# An antibody Fv against a RelE/ParE family toxin

The starting design is an antibody Fv that sits with loops from both chains against its target, a type II toxin-antitoxin system RelE/ParE family toxin from Enterobacterales. All structures and binding effects here come from computation, not experiment.

Target sequence: MFLVIRISWEEIAQTDREQIYLYFFERAGLLLADTMDTKFSEMAELLKVSPYAGIKARNSPDERYRKLVVPHFPFIMLYRYDEDIENIKILRILHISLSPSACEGLFLYIDVVTVWTFLF

Starting design: VH: EVQLVQSGAEVKKPGSSVKVSCKASGGIFNKRSFSWVRQAPGQGLEWMGAIIPKHDDTNYAQKFQGRVTITADESTSTAYMELSSLRSEDTAVYYCARSPGYNPYLEYWGQGTLVTVSS VL: NFMLTQPHSVSESPGKTVTISCTRSSGDDLQLIVQWYQQRPGSAPTTVIYENDWRPSGVPDRFSGSIDSSSNSASLTISGLKTEDEADYYCQSIDYSTNNIVFGGGTKLTVL

This is the structural model for those sequences.
């Protein structure tokens, strides 16, 4: 009795995953890095059947943009749900400490630069 | 403008069935989620189940599994809820409600249908 | 298992502020997402807050919603209480393990 929605990942979201993995692998080791990366994959699978498990993104009049808080880890997954074609695109994985408004300002040059600077 | 108009009140005997209709107008029917929610006299709201007409996909609350059947007719933009093996405790107002997509937010509500189960 | 708990009743004087709580049972680690409905006697429910803190068009800004992740709860706050606010209020969320909609037990608001 579940929706089956197609998931795709933006190239920059895959880069986010890689950078987060490397950061935590270097600081906390393989087990934590693998566990966290597996959690991102699990959350993407959740969205296939519960596309509204995330909340509507602030400062966007377009209701397609949503953010999902990753349990037990300080990250959000920004995604776009195109309901008409039943498709979800994972747009970013962001650290929650970058500000609650970070995903609402993803289209601003300063916000993008800040995210990258923080991760490096 | 979206409207949900339900069928009229019914009086039923124990052991029988009731089928309540909910006609939707002013919007897209098949790509929406329609829920049925009941309220016994002096009691709270109780979700019974939902349908997504595009997929003919139903989800029922455990309490009603086996007694409730929710269907939709896209050609008439009408959702239906049928409750079988009626008992006196099934006396309630039955509401249909529509979400603004597959979102579980019940944005639009029908006027309610009183179903009375008595001997 | 999944339950939403509300106080049975709350009361406050006109012009004052009231807060109605809605606490989710333990065992779900996804972010709590709550809708709030107002129901007057003999009427269908109407939405006053959706997705924690959004107001539908036409709902006065004295209605506000919030989430407290540390207590696993949501709150509906009504400031500047008016006698027409006297109603039953229900919170609602979703149990993601079943995709079932769940309502709180309801709170009767009395405006003295």
């Amino acid at each position: 009795m579940f929706l089956v929605i197609r998931i795709s990942w933006e190239e920059i979201a895959q880069t986010d995953r890689e950078q987060i993995y490397l950061y935590f692998f270097e600081r906390a080791g393989l087990l934590l890095a693998d566990t966290m990366d597996t959690k991102f994959s699990e959350m993407a699978e959740l969205l296939k059947v519960s596309p509204y498990a995330g909340i509507k993104a602030r400062n966007s009049p377009d209701e397609r943009y949503r953010k999902l808080v990753v349990p037990h880890f300080p990250f959000i997954m920004l995604y776009r749900y195109d309901e008409d074609i039943e498709n979800i695109k994972i747009l970013r994985i962001l650290h929650i400490s970058l500000s609650p408004s970070a995903c609402e300002g993803l289209f601003l040059y300063i916000d993008v630069v800040t995210v990258w600077t923080f991760l490096f | 403008e979206v409207q949900l108009v339900q069928s009229g009140a019914e009086v039923k005997k124990p052991g029988s069935s009731v089928k309540v209709s909910c006609k939707a107008s002013g919007g897209i029917f098949n790509k929406r989620s329609f829920s049925w929610v009941r309220q016994a006299p002096g009691q709270g709201l109780e979700w019974m189940g939902a349908i997504i007409p595009k997929h003919d996909d139903t989800n029922y609350a455990q309490k009603f599994q086996g007694r409730v059947t929710i269907t939709a007719d896209e050609s008439t933009s009408t959702a239906y809820m049928e409750l079988s093996s009626l008992r006196s405790e099934d006396t309630a107002v039955y509401y249909c409600a529509r979400s603004p997509g597959y979102n579980p937010y019940l944005e639009y509500w029908g006027q309610g249908t009183l179903v009375t189960v008595s001997s | 298992n999944f339950m939403l708990t509300q106080p049975h009743s709350v009361s406050e004087s006109p012009g004052k502020t009231v807060t109605i709580s809605c606490t989710r049972s333990s065992g779900d680690d996804l972010q709590l997402i709550v809708q709030w409905y107002q129901q007057r006697p003999g009427s269908a429910p109407t939405t006053v807050i959706y997705e924690n803190d959004w107001r539908p068009s036409g709902v006065p800004d004295r209605f506000s919603g919030s989430i407290d992740s540390s207590s696993n709860s949501a709150s509906l706050t009504i400031s500047g209480l008016k006698t027409e606010d006297e109603a039953d209020y229900y919170c609602q969320s979703i149990d993601y393990s079943t995709n079932n909609i769940v309502f709180g037990g309801g709170t009767k608001l009395t405006v003295l």

Binder residues carry H: for the heavy chain or L: for the light chain, and target residues have no prefix. Numbering is sequential along each chain.

On the heavy side, H:K54 and H:H55 of CDR-H2 meet E86, while H:Y102 and H:N103 of CDR-H3 rest against Y52. On the light side, CDR-L1 reaches L46, I55, V69, P71 and H72, and CDR-L3 lies over S50 and A53. CDR-L2 faces the basic residues K56, R58 and R66.

## Around CDR-L2 and CDR-L1

Q: The tryptophan L:W54 lies against K56 and R58. What does the mutation L:W54D do?

A: Predicted affinity is higher, and this variant becomes the best design so far. The aspartate forms a salt bridge with K56, and a small acid plausibly suits this basic patch better than a bulky ring. Elsewhere, H:I52 and H:N59 gain contact with F2, while L:E51 loses its hydrogen bond to the K56 backbone.

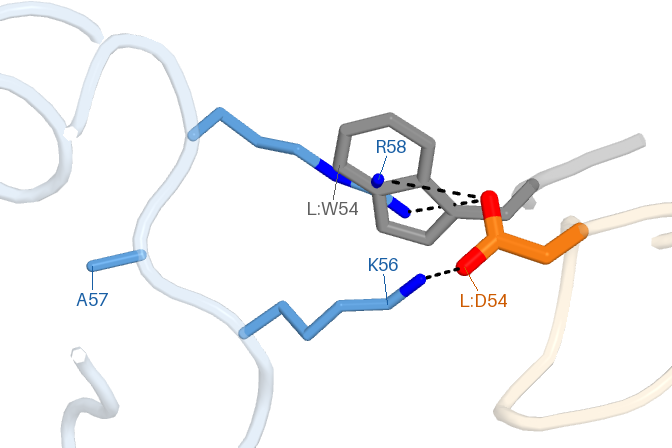
L:W54D is shown with the old side chain in gray, the new one in orange, and target residues K56, A57 and R58 in blue. Only one of the repeated predictions is pictured each time, with dashes for its possible hydrogen bonds; the text follows the consensus of the predictions, so the two can differ.

Q: Nearby, the framework residue L:Y50 only grazes K56. How does another acid, L:Y50D, fare?

A: Predicted affinity is about the same, so the mutation is not kept. The aspartate makes no lasting target contact and is probably too short to reach K56, although L:E51 regains its hydrogen bond there.

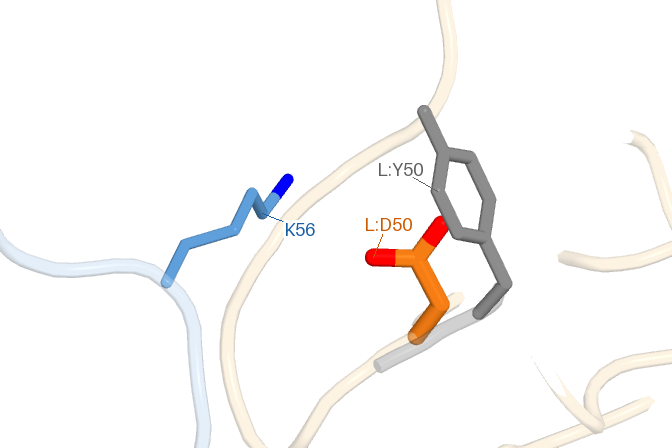
L:Y50D is shown beside target residue K56.

Q: In the best design so far, L:Q31 rests against I55. What follows from L:Q31R?

A: This variant is expected to be a much weaker binder and is dropped. Arginine still touches I55, so the contacts do not explain the loss. Its positive charge may be poorly accommodated beside a hydrophobic side chain.

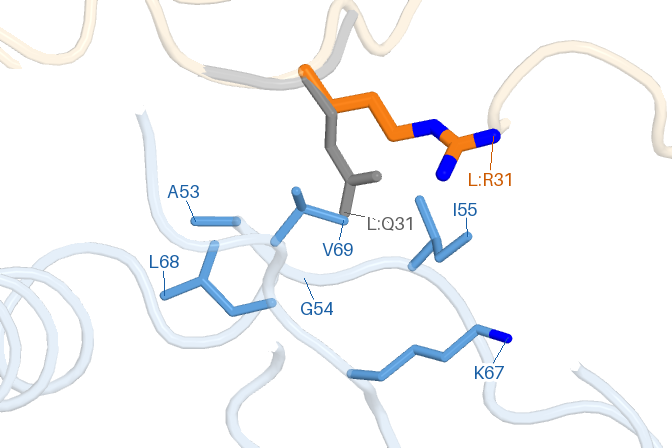
L:Q31R appears among target residues including I55, K67 and V69.

## CDR-H3 and the light-chain loops

Q: H:Y102 touches Y52 and E86, with hydrogen bonds to E86 and, through its backbone, to E83. L:D29 lies against P71 and H72 and hydrogen-bonds to the latter. What happens with H:Y102N and L:D29F together?

A: Predicted affinity is lower, and neither is kept. The asparagine touches P51 and Y52 but makes neither hydrogen bond. The phenylalanine finds no steady partner, leaving H72 to L:D28, and two heavy-chain residues let go of F2. Either mutation could be responsible.

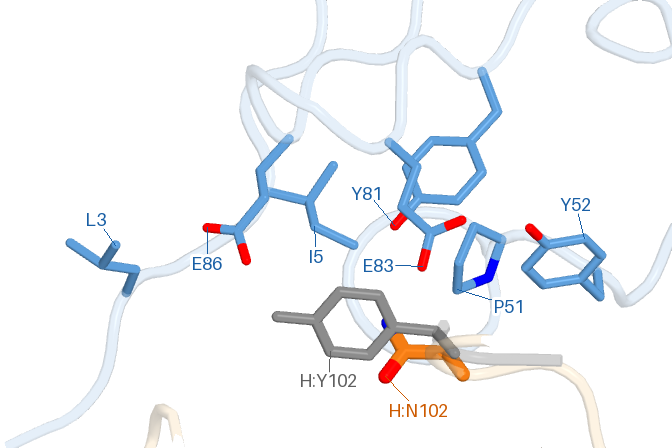
H:Y102N is drawn with target residues including P51, Y52, E83 and E86.

Q: L:D54 makes a salt bridge with K56. What is the effect of L:D54P?

A: Predicted affinity is far lower, so the aspartate stays. The variant cannot be placed reliably on the target, which leaves no new contacts to read. Proline removes the charge and also restricts the backbone, which may distort CDR-L2.

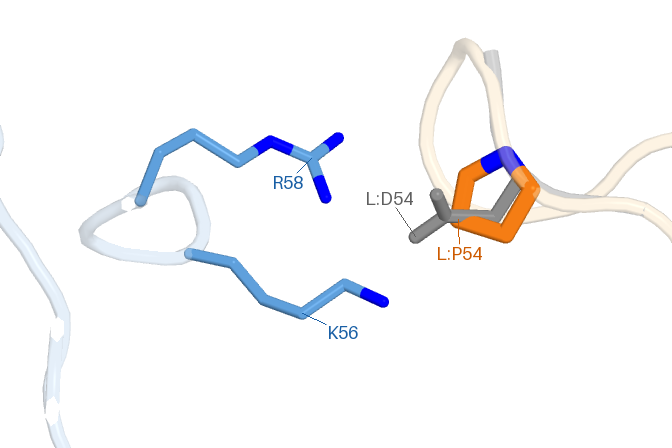
L:D54P is laid onto the earlier design's pose, near target K56 and R58.

Q: H:P100 only brushes E83, and L:I94 has no steady target contact. What comes of pairing H:P100R with L:I94E?

A: The variant is expected to be a stronger binder, and both mutations are carried forward. The arginine forms a salt bridge with E83, while the glutamate just reaches S50. L:E51 also gains a salt bridge with K56, and H:I52 and H:N59 leave F2. Charge pairing with E83 is a reasonable explanation, but neither mutation is tested alone.

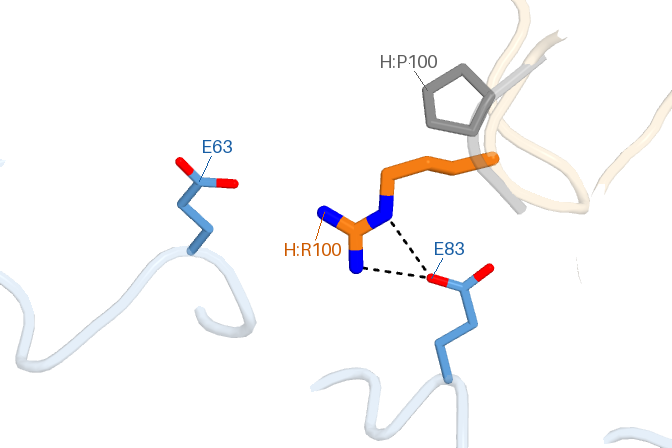
H:P100R is shown with target residues E63 and E83.

Q: Next along the loop, H:G101 makes glancing contact with E83. Does adding a methyl group, H:G101A, matter?

A: Yes, predicted affinity is higher, and the alanine joins the best design so far. It touches Y52, Y81 and E83 only lightly, and L:E51 loses some packing against K56, so contacts explain little. Alanine is less flexible than glycine and may steady the loop.

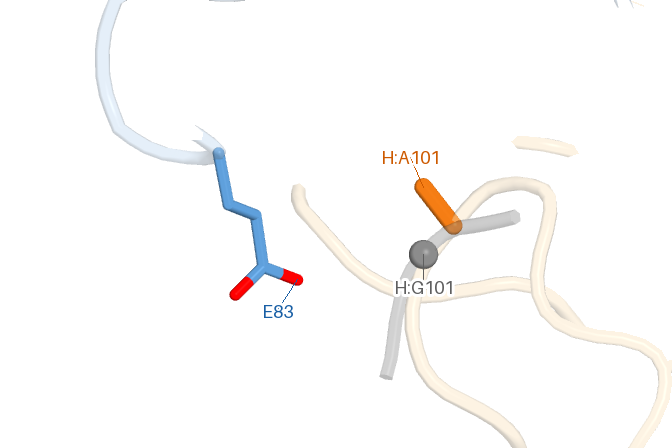
H:G101A appears beside target residue E83.

Q: L:D54 pairs with K56, and L:Y96 lies on S50 and A53. How does L:D54P behave alongside L:Y96F?

A: A weaker binder is expected, and both are set aside. The phenylalanine holds S50 and A53 and adds Y52. The proline has no steady contact, and K56 loses its salt bridges to both L:54 and L:E51. Given its effect alone, proline is the likelier cause.

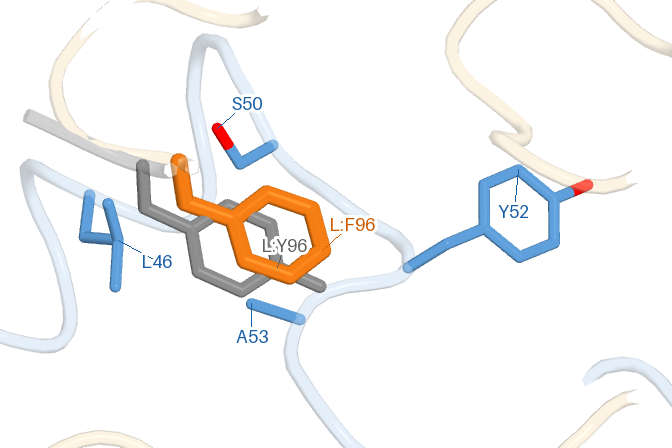
L:Y96F is drawn with target residues L46, S50, Y52 and A53.

## The target's N-terminus, E86 and the surface from P51 to H72

Q: H:H55 touches V4 and hydrogen-bonds to E86, while L:D54 pairs with K56. What if both become tyrosine, through H:H55Y and L:D54Y?

A: Predicted affinity hardly moves, and the pair is not adopted. H:Y55 keeps the hydrogen bond and lies against F2, V4 and E86, while L:Y54 rests on K56 and R58. The salt bridges from H:K54 to E86 and L:E51 to K56 disappear, but H:R32 gains one with E83. Gains and losses may cancel.

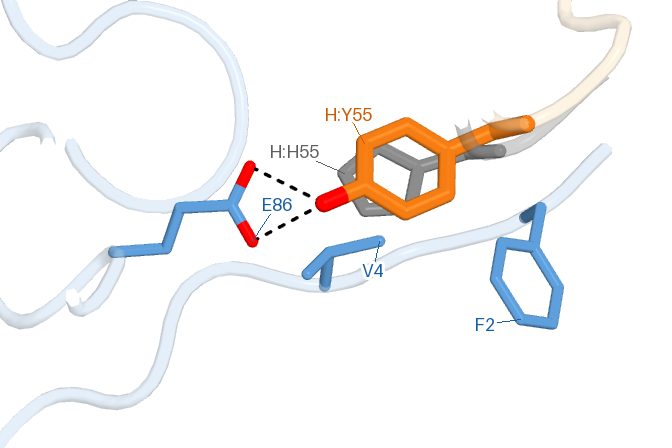
H:H55Y is shown with target residues F2, V4 and E86.

Q: L:D29 sits against P71 and H72, with a hydrogen bond to the histidine. What does L:D29Q change?

A: Predicted affinity stays level, and the aspartate remains. Glutamine only skims those two residues, while elsewhere L:D53 picks up a salt bridge with R58. The hydrogen bond to H72 appears dispensable.

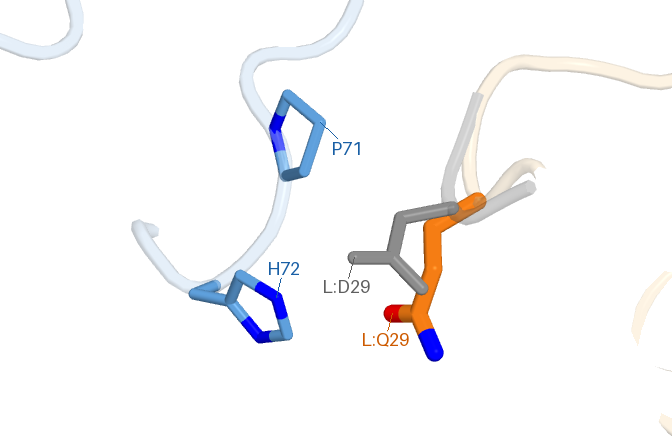
L:D29Q appears next to target residues P71 and H72.

Q: In the best design so far, H:Y102 now lies against I5, P51 and Y52. How does H:Y102L compare?

A: It is expected to bind about as well and is not kept. Leucine touches target residues L3, I5 and P51, and H:D57 gains a hydrogen bond to the backbone of L3. This largely nonpolar patch seems not to require an aromatic ring.

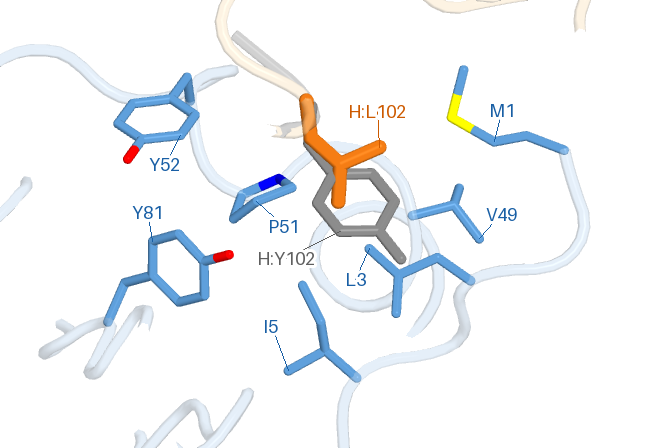
H:Y102L is drawn among target residues including L3, I5, P51 and Y52.

Q: H:K54 forms a salt bridge with E86, and H:D57 grazes F2. Where do H:K54H and H:D57I lead?

A: Predicted affinity is essentially unchanged, so neither is carried forward. Histidine hydrogen-bonds to E86, and isoleucine settles against F2. The hydrogen bond may be an adequate substitute for the salt bridge.

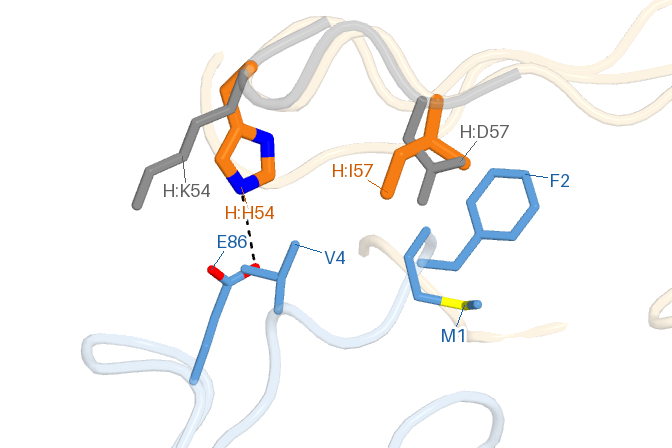
H:D57I and H:K54H are shown with target residues M1, F2, V4 and E86.

Q: H:N103 rests on Y52, and L:D29 engages P71 and H72. What about two small hydroxyl side chains, H:N103S and L:D29T?

A: A binder of similar strength is expected, and the best design so far stands. Serine still touches Y52, while threonine keeps only faint contact with P71 and H72. Again, the hydrogen bond to H72 seems to count for little.

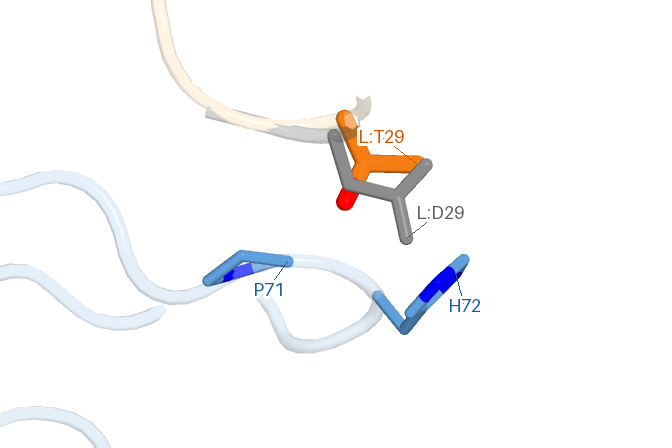
L:D29T appears beside target residues P71 and H72.

Q: L:L30 lies against L46 and P71. What does the larger side chain of L:L30Y do?

A: It leaves predicted affinity about where it was, and leucine stays. Tyrosine keeps both contacts and also reaches M43. This hydrophobic surface apparently has room for a ring but does not reward it.

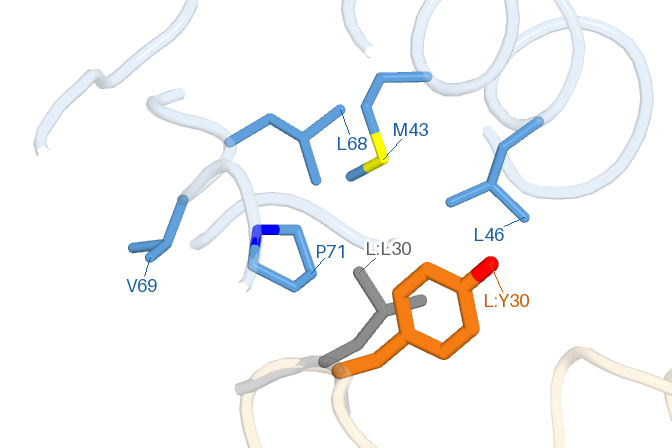
L:L30Y is drawn with target residues including M43, L46 and P71.

## CDR-H2 and its surroundings

Q: H:N59 now has no steady target contact, and H:Y102 touches I5, P51 and Y52. What results from H:N59Y with H:Y102I?

A: Predicted affinity is lower, and the pair is dropped. H:Y59 finds no partner, the isoleucine holds P51 and Y52 but loses I5, and L:E51 loses its salt bridge with K56. Isoleucine branches closer to the backbone than the tolerated leucine and may fit less well, though H:N59Y could also be the cause.

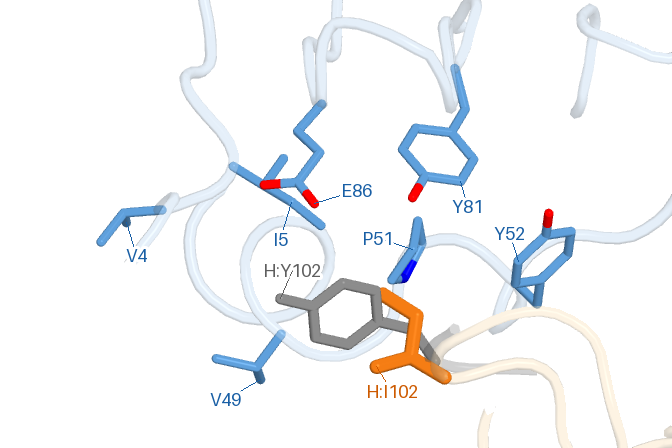
H:Y102I is shown among target residues including I5, P51 and Y52.

Q: H:D57 brushes F2 and, over on the light chain, L:D54 pairs with K56. What happens when H:D57S and L:D54G remove both charges?

A: Predicted affinity is much the same, and neither is kept. Glycine makes no steady contact, and L:E51 also loses its salt bridge with K56. Meanwhile the serine, H:I52 and H:N59 gather on F2, and H:T58 forms a backbone hydrogen bond with M1. These gains may compensate, or the K56 salt bridges may matter only modestly.

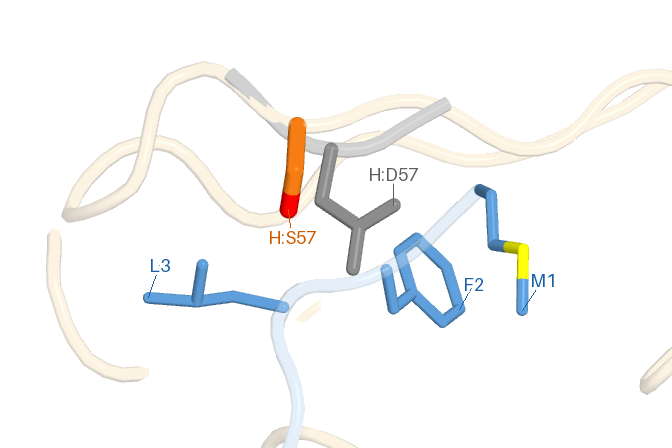
H:D57S appears with target residues M1, F2 and L3.

Q: Given the light contact between H:D57 and F2, what does H:D57I do alone?

A: The variant is expected to bind about equally well and is not adopted. Isoleucine lies against F2, a sensible hydrophobic match, but the end of the target chain may be too mobile for that to count.

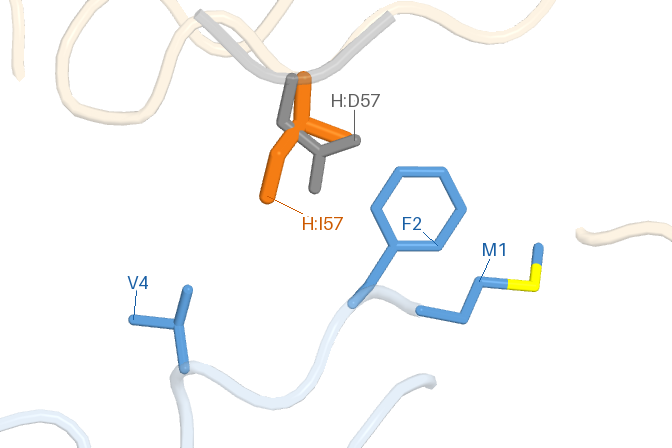
H:D57I is drawn with target residues M1, F2 and V4.

## The whole interface

The best design overall carries L:W54D, H:P100R, L:I94E and H:G101A. Its predicted affinity is far higher than that of the starting design, and its interface is modelled with confidence.

Final design: VH: EVQLVQSGAEVKKPGSSVKVSCKASGGIFNKRSFSWVRQAPGQGLEWMGAIIPKHDDTNYAQKFQGRVTITADESTSTAYMELSSLRSEDTAVYYCARSRAYNPYLEYWGQGTLVTVSS VL: NFMLTQPHSVSESPGKTVTISCTRSSGDDLQLIVQWYQQRPGSAPTTVIYENDDRPSGVPDRFSGSIDSSSNSASLTISGLKTEDEADYYCQSEDYSTNNIVFGGGTKLTVL

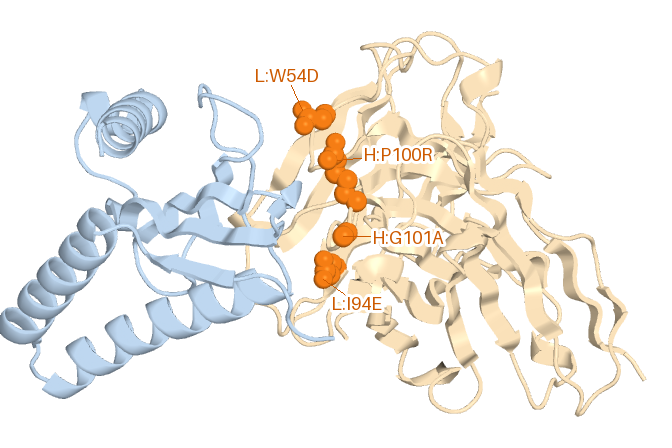
The whole final complex shows the target in pale blue, the binder in pale orange and the side chains that differ from the start as orange spheres.

The predictions favor complementary charges on either side of a largely nonpolar surface. The acids L:E51 and L:D54 face K56, with L:E51 also reaching R66. On the heavy side, H:R100 pairs with E83, although its benefit is seen only together with L:I94E, and H:K54 and H:H55 offer polar partners to E86. Aspartate is preferred to tryptophan at L:54, while tyrosine and glycine are tolerated there alongside other mutations. At H:101, alanine is preferred to glycine.

Between the charges, H:102 suits tyrosine or leucine against I5 and P51, and L:30 suits either against L46 and P71. H:N103, L:I33, L:Y96 and L:N99 cover the loop from S50 to I55, though their individual worth is untested. Extra contact with F2 or M43 brings no clear predicted gain, and the hydrogen bond to H72 seems optional.

Above all, the predictions favor avoiding proline at L:54 and arginine at L:31. They also count against H:Y102N paired with L:D29F, and H:Y102I paired with H:N59Y.